The target was a phosphoribosyltransferase domain-containing protein from Bacteroidota, possibly a single domain of it. Its binding site spanned two helical surfaces, one largely hydrophobic and one rich in charges, along with neighboring loops.

Target sequence: MPIKSLLNLFFPDLCAGCGQNLVRGEKCICFSCQMKLAYTDYHKNEENPVSRLFYGRCSIEQATAMCFYERGSTIQNLVHQLKYRSRRDVGLFLGRELGKTLKENPLYENLDFIIPVPLHKKKEKIRGYNQAEVIVEGLFETLNLPVATDVLYRAEFTETQTKKKRWDRYENVKNMFAIRNPEKIKGKHLLLIDDVITTGATIEACAKHLLEVEGVKVSIAGLASSA

Starting design, an 89-residue minibinder: MSRRRRDDDDSVTDEELDQLLDALAAGDEQRAAALAAELAARQTLDFFRHRFRKRLRAYMKRHRLSARQRERMIRRSRRLLAAYEESRQ

In silico complex, binder last:
């Protein structure tokens, strides 16, 4: 019992955005930093800059990103902490915010499964986790849609395949994906989740593999987009 | 105005949030605290905080608040929410 009080004296709760002390009722990110999040409201319109990334390339139902992704923005800083500073709590917080945002449009509530974009095993080993999975944990707490982490995977390669000349230089390998348990998702409408959507190339590759399963529909959401 | 289904059988309206924000802008701490307590009780605190932040952004834009006025509103809002959380004990 006194141990928790002693730990707070040496390790106070600090805002992930600005580094200042949190006040009562604040968790992870202070009110001031939360007010600096630049919301797109793209989820309110089927046609938006994110959905347009896929026009003519991939047949998706809808797409959105919660925040504008700009240099120096609060969301960029927070995503960096999630990716490189082991701040899982930031990922959970942002995932909850995404879920609350998506609930503003009923079309995001009537989906069957949430699916996180898988991270390369090399990056996951370095980071200790997949940031998309952490975001999805937070999203589940607020949107309350089932999560499927046993369907979409990065393609696995044997040691012999990875020793091929220029293996690490083939950009297409980054986007190789595989589907497992296709009967689980047959005929289902999936919500594909990533942290930042830039060109949409990674999500497009994921969506195309999922769409090969009979009757599957795909919607897309991310924390931020530069589109 | 017709809205799509939301978690708003007990939810706070934009007009009610604007009354709270007007009190904050006027520096009427007692009225702001009373309104916040009434409005926060209608839903989970997490959803109230989320809704409050979104409405505050819209309020500051609509009223064309200066940088100093925006900072003051943010500071007052932070104090209000912290005080409400403390009073719930």
């Amino acid at each position: 019992m006194p141990i928790k009080s002693l730990l707070n004296l040496f390790f106070p709760d600090l805002c992930a955005g600005c580094g200042q002390n949190l006040v009562r009722g604040e968790k992870c990110i202070c009110f001031s930093c939360q007010m600096k999040l630049a919301y797109t409201d793209y989820h309110k319109n089927e046609e938006n800059p994110v959905s347009r990334l896929f026009y003519g390339r991939c047949s998706i139902e809808q797409a959105t990103a919660m925040c504008f992704y700009e240099r120096g923005s609060t969301i960029q800083n927070l995503v960096h902490q999630l990716k490189y500073r082991s701040r899982r709590d930031v990922g959970l917080f942002l995932g909850r915010e995404l879920g609350k945002t998506l609930k503003e449009n009923p079309l995001y509530e009537n989906l069957d499964f949430i699916i996180p974009v898988p991270l390369h095993k090399k990056k996951e080993k370095i980071r200790g986790y997949n940031q998309a999975e952490v975001i999805v944990e937070g999203l589940f707490e607020t949107l309350n849609l089932p999560v499927a982490t046993d369907v979409l995977y990065r393609a696995e390669f044997t040691e012999t395949q990875t020793k091929k000349k220029r293996w690490d230089r083939y950009e297409n390998v980054k986007n190789m994906f595989a589907i497992r348990n296709p009967e689980k998702i047959k005929g289902k409408h999936l919500l594909l989740i990533d942290d930042v959507i830039t060109t949409g190339a990674t999500i497009e590759a994921c969506a195309k593999h999922l769409l090969e399963v009979e009757g599957v529909k795909v919607s897309i959401a991310g924390l931020a987009s530069s589109a | 105005m017709s809205r799509r289904r939301r978690d708003d059988d007990d939810s706070v309206t934009d007009e009610e949030l604007d009354q709270l924000l007007d009190a904050l802008a006027a520096g009427d701490e007692q009225r702001a605290a009373a309104l916040a307590a009434e409005l926060a009780a209608r839903q989970t605190l997490d959803f109230f905080r989320h809704r409050f932040r979104k409405r505050l952004r819209a309020y500051m834009k609509r009223h064309r608040l200066s940088a100093r006025q925006r900072e003051r509103m943010i500071r007052r809002s932070r104090r209000l929410l912290a005080a409400y959380e403390e009073s719930r004990q």

The binder's third and fourth helices surrounded target F31 and M35. Helix 3 also reached target E97 and K100, while helix 4 followed the target loop from N21 to E26. All structures and effects on binding here were computational predictions, not measurements. Each variant was compared with the reference, the best design up to that point.

## Variant 1: D46Q/L56W

The D46Q/L56W change seemed to hurt predicted binding badly. In helix 3, binder D46 had grazed target K100, and L56 had rested against target F31 and M35. The variant could not be placed reliably on the target. Tryptophan may have crowded the hydrophobic patch, but neither substitution was tested alone.

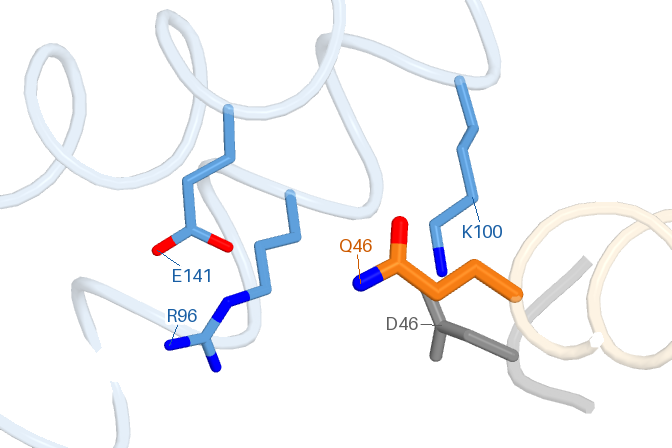
D46Q near target R96, K100 and E141, with the old side chain gray, the new one orange and target residues blue. These views use one predicted model apiece and draw its polar contacts as dashes; some don't hold up in repeat predictions, and the text doesn't count them.

## Variant 2: D7E/R53I

Where D7E/R53I was made, predicted affinity slipped. Binder R53, in helix 3, had lain against target F31, Q34 and M35, hydrogen-bonded to Q34 and formed a salt bridge with E97. Isoleucine kept only the packing against F31 and Q34. The missing polar bonds were a plausible cause, although D7E also removed a binder loop's faint contact with target K103.

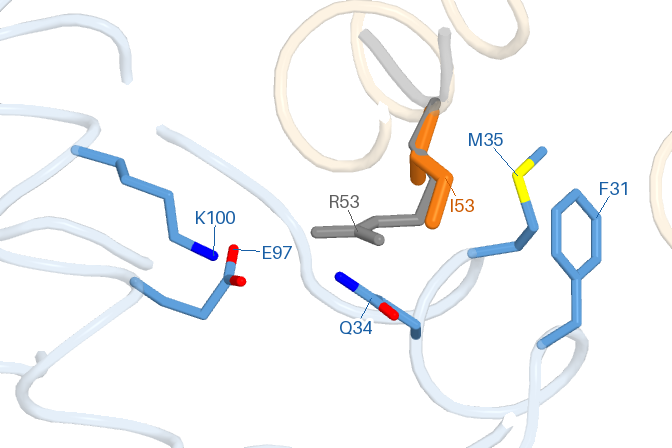
R53I with target F31, Q34, M35, E97 and K100.

## Variant 3: D46Y/R53H

Introducing D46Y/R53H sharply decreased predicted affinity, leaving no dependable model of the complex. Histidine, shorter than arginine and mostly uncharged, probably could not span target F31 and E97. The bulky tyrosine near target K100 may also have contributed.

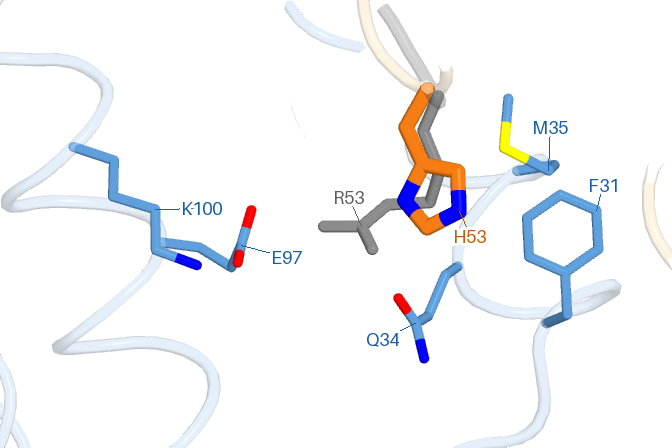
R53H with target F31, Q34, M35, E97 and K100.

## Variant 4: F52W

Introduced into helix 3, F52W was a major setback for modelled binding. Binder F52 had packed against target F31, whereas tryptophan hardly reached it, suggesting that the larger, fused ring fitted poorly. A new hydrogen bond from binder Q89 to target R24 did not compensate.

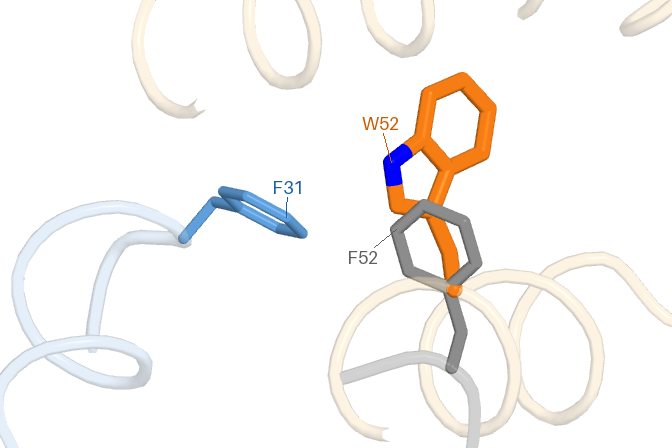
F52W beside target F31.

## Variant 5: E85V

For this binder, E85V helped predicted binding, and the variant became the reference. In helix 4, glutamate had contacted target R24 and G25, while valine touched only G25. Elsewhere, binder R49 gained a hydrogen bond to the target backbone at G25, and binder R57 gained others at M35 and L37. The smaller, uncharged side chain may have let the helices settle more favorably.

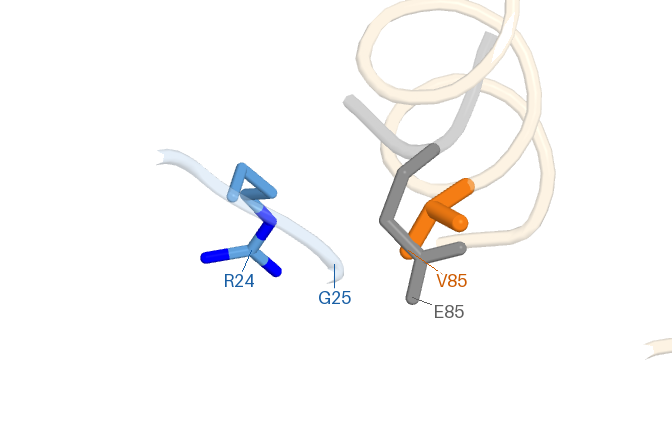
E85V beside target R24 and G25.

## Variant 6: A82L

The A82L change appeared to damage predicted binding severely. Binder A82, in helix 4, had just brushed target V23 and R24, and with leucine no reliable binding arrangement emerged. There was probably little room for a larger side chain against this loop.

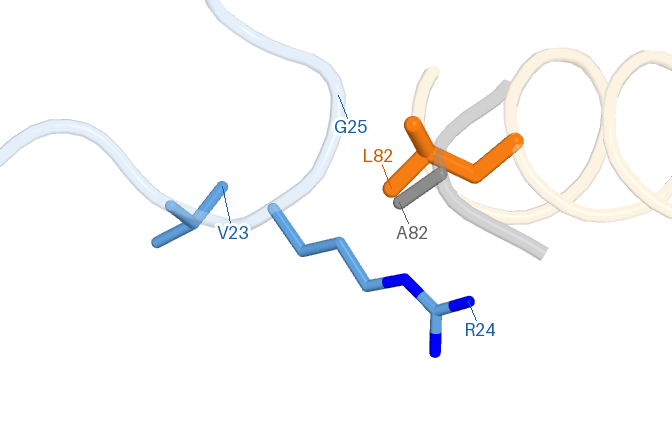
A82L with target V23, R24 and G25.

## Variant 7: R57F

With R57F in place, computed affinity fell steeply. From helix 3, binder R57 had hydrogen-bonded to the target backbone at Q34, M35 and L37 while lying against M35 and Y39. A phenyl ring cannot donate those bonds, which likely explained why the variant found no convincing position on the target.

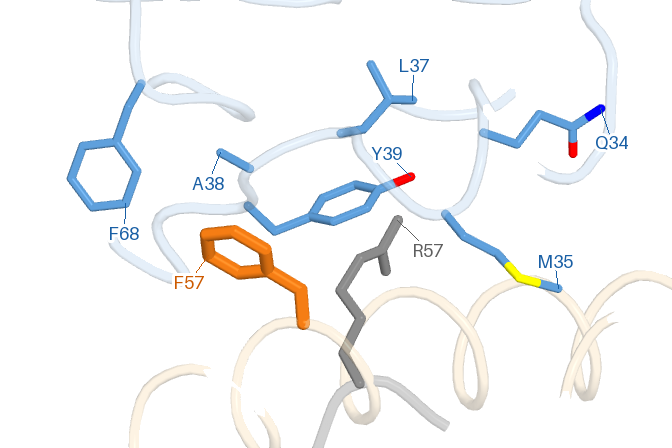
R57F with target Q34, M35, L37, A38, Y39 and F68.

## Variant 8: K54Q/R72A

Introducing K54Q/R72A increased predicted affinity, and both substitutions joined E85V in the reference. Binder K54, in helix 3, had formed salt bridges with target D41 and E104 but sat near the positive K44. Glutamine packed against target Y39 instead, and binder R57 lost its bonds to the target backbone at M35 and L37. Position 72, in helix 4, made no lasting target contact before or after. Relief of charge repulsion may have outweighed the lost bonds, but neither substitution could be credited alone.

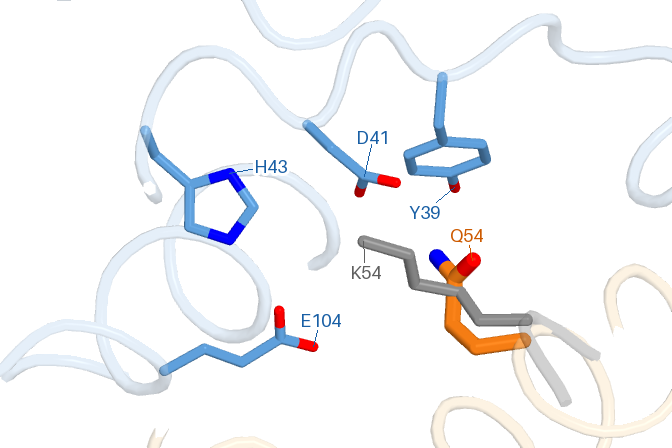
K54Q with target Y39, D41, H43 and E104.

## Variant 9: R3F

Placed in the binder's N-terminal loop, R3F was neutral for predicted binding and was not kept. Neither side chain engaged the target consistently, and an added hydrogen bond between binder Q89 and target R24 brought no evident benefit.

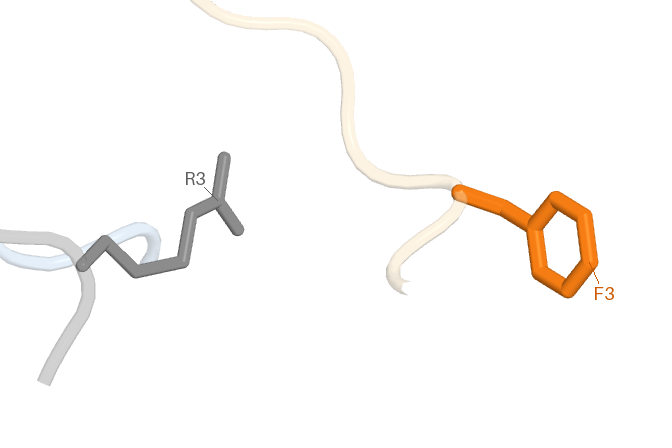
R3F, with the old binder overlaid on the new pose and no target residue near enough to draw.

## Variant 10: H50F

H50F helped modelled binding and was carried forward. In helix 3, histidine had hydrogen-bonded to target E97 and leaned on K100. Phenylalanine gave up that bond but packed against target E97, K100 and T101. Even charged side chains have nonpolar stems, and the ring probably covered these well.

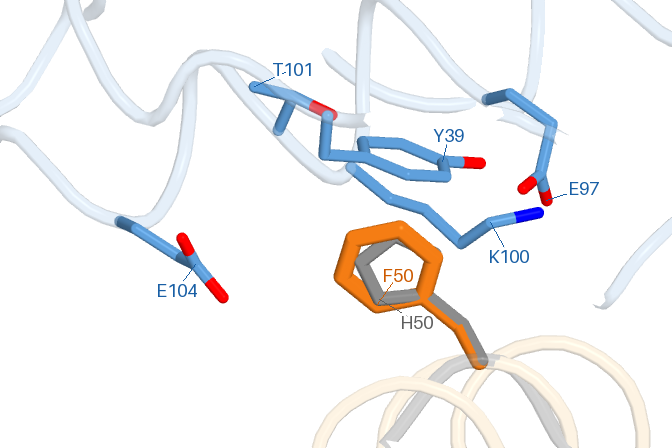
H50F with target Y39, E97, K100, T101 and E104.

## Variant 11: M60S

The M60S change seemed to do little to predicted binding, so the reference stood. Binder M60, in helix 3, had only skimmed target M35. The small, polar serine lost that contact, which had apparently contributed little.

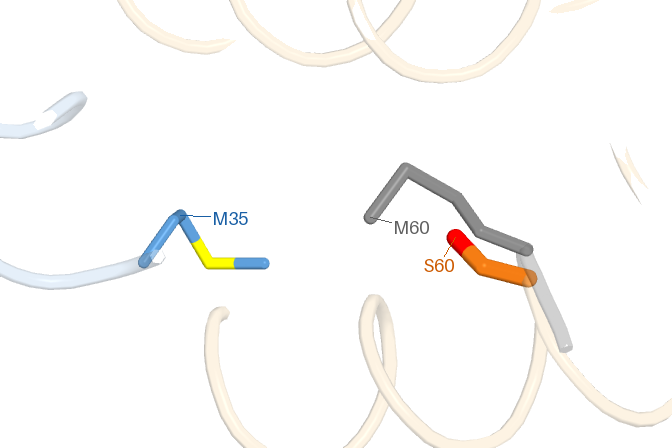
M60S near target M35.

## Variant 12: I74F/A82D

Where I74F/A82D was made, expected affinity plunged, and the binder's placement became uncertain. In helix 4, I74 had nestled against target F31, S32 and M35, with A82 close to target V23 and R24. Phenylalanine may have been too bulky, or aspartate poorly accommodated against the loop; their effects could not be separated.

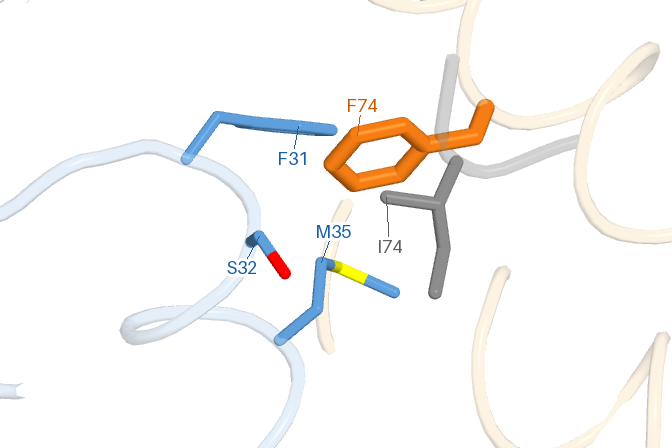
I74F with target F31, S32 and M35.

## Variant 13: E86Q

Introducing E86Q into helix 4 left predicted affinity essentially unchanged, and it was not retained. Both side chains lay against target R24, suggesting that this contact did not need a negative charge.

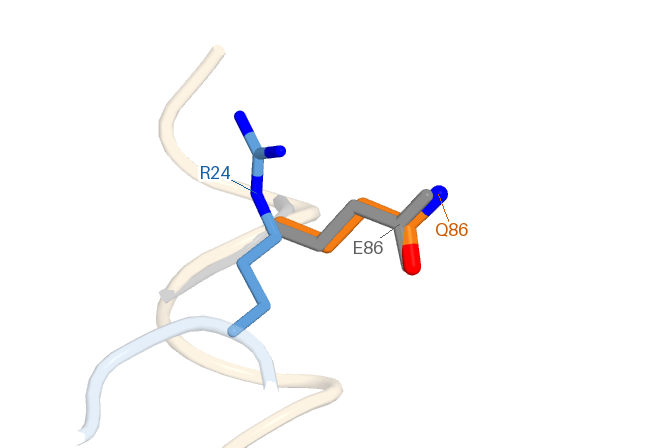
E86Q beside target R24.

## Variant 14: F52Y

In this binder, F52Y was a neutral change for computed binding and was not adopted. Tyrosine preserved the packing against target F31 that tryptophan had largely lost. The position appeared to suit a single aromatic ring, with or without a hydroxyl.

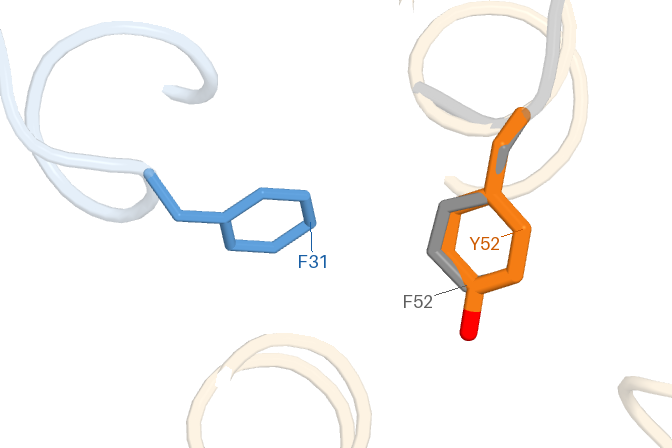
F52Y beside target F31.

## Variant 15: F50L/R53Q

F50L/R53Q greatly hindered predicted binding. Leucine lost the ring's packing against target E97 and T101 and scarcely met K100. Glutamine still touched target F31 and hydrogen-bonded to Q34, but lacked the M35 contact and E97 salt bridge. Binder D46 and F47 also lost their packing against target K100, and D46 its salt bridge there. Either substitution could have loosened helix 3 from the charged surface.

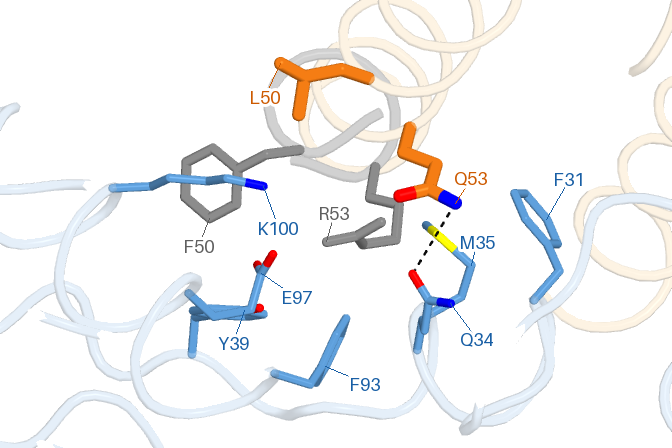
F50L and R53Q with target F31, Q34, M35, Y39, F93, E97 and K100.

## The final design and what the target favored

The best design was variant 10, carrying H50F/K54Q/R72A/E85V. It was predicted to bind far better than the starting design, with a confidently modelled interface.

Final sequence: MSRRRRDDDDSVTDEELDQLLDALAAGDEQRAAALAAELAARQTLDFFRFRFRQRLRAYMKRHRLSARQREAMIRRSRRLLAAYVESRQ

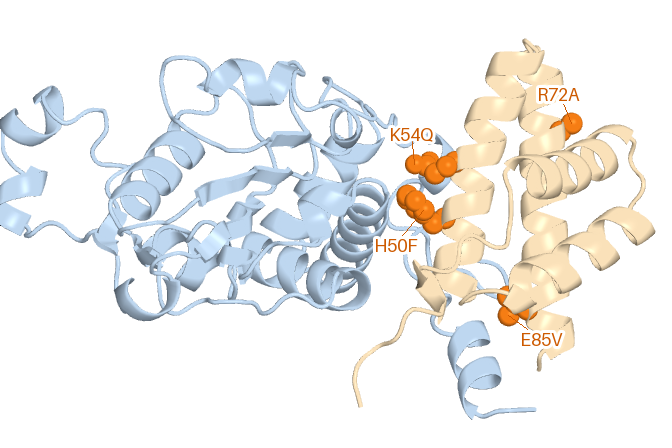
The final complex, with the target pale blue, the binder pale orange and side chains that differ from the start as orange spheres.

The predictions favored a closely fitted hydrophobic cluster around target F31 and M35, built from a single aromatic ring at binder position 52 and the aliphatic L56, I74 and L81. Binder arginines supplied polar anchors: R57 to the target backbone, R53 to target Q34 and E97, and the untested R78 to target E26. Phenylalanine at binder position 50 and valine at 85 were each preferred to the original polar residues, while neutral Q54 was favored in combination with A72. Positions 3, 60 and 86 tolerated the substitutions tried.

The predictions argued against tryptophan at binder position 52, leucine at 82 and phenylalanine at 57. Replacing R53 or enlarging L56 or I74 also looked unfavorable, although that evidence came only from paired substitutions.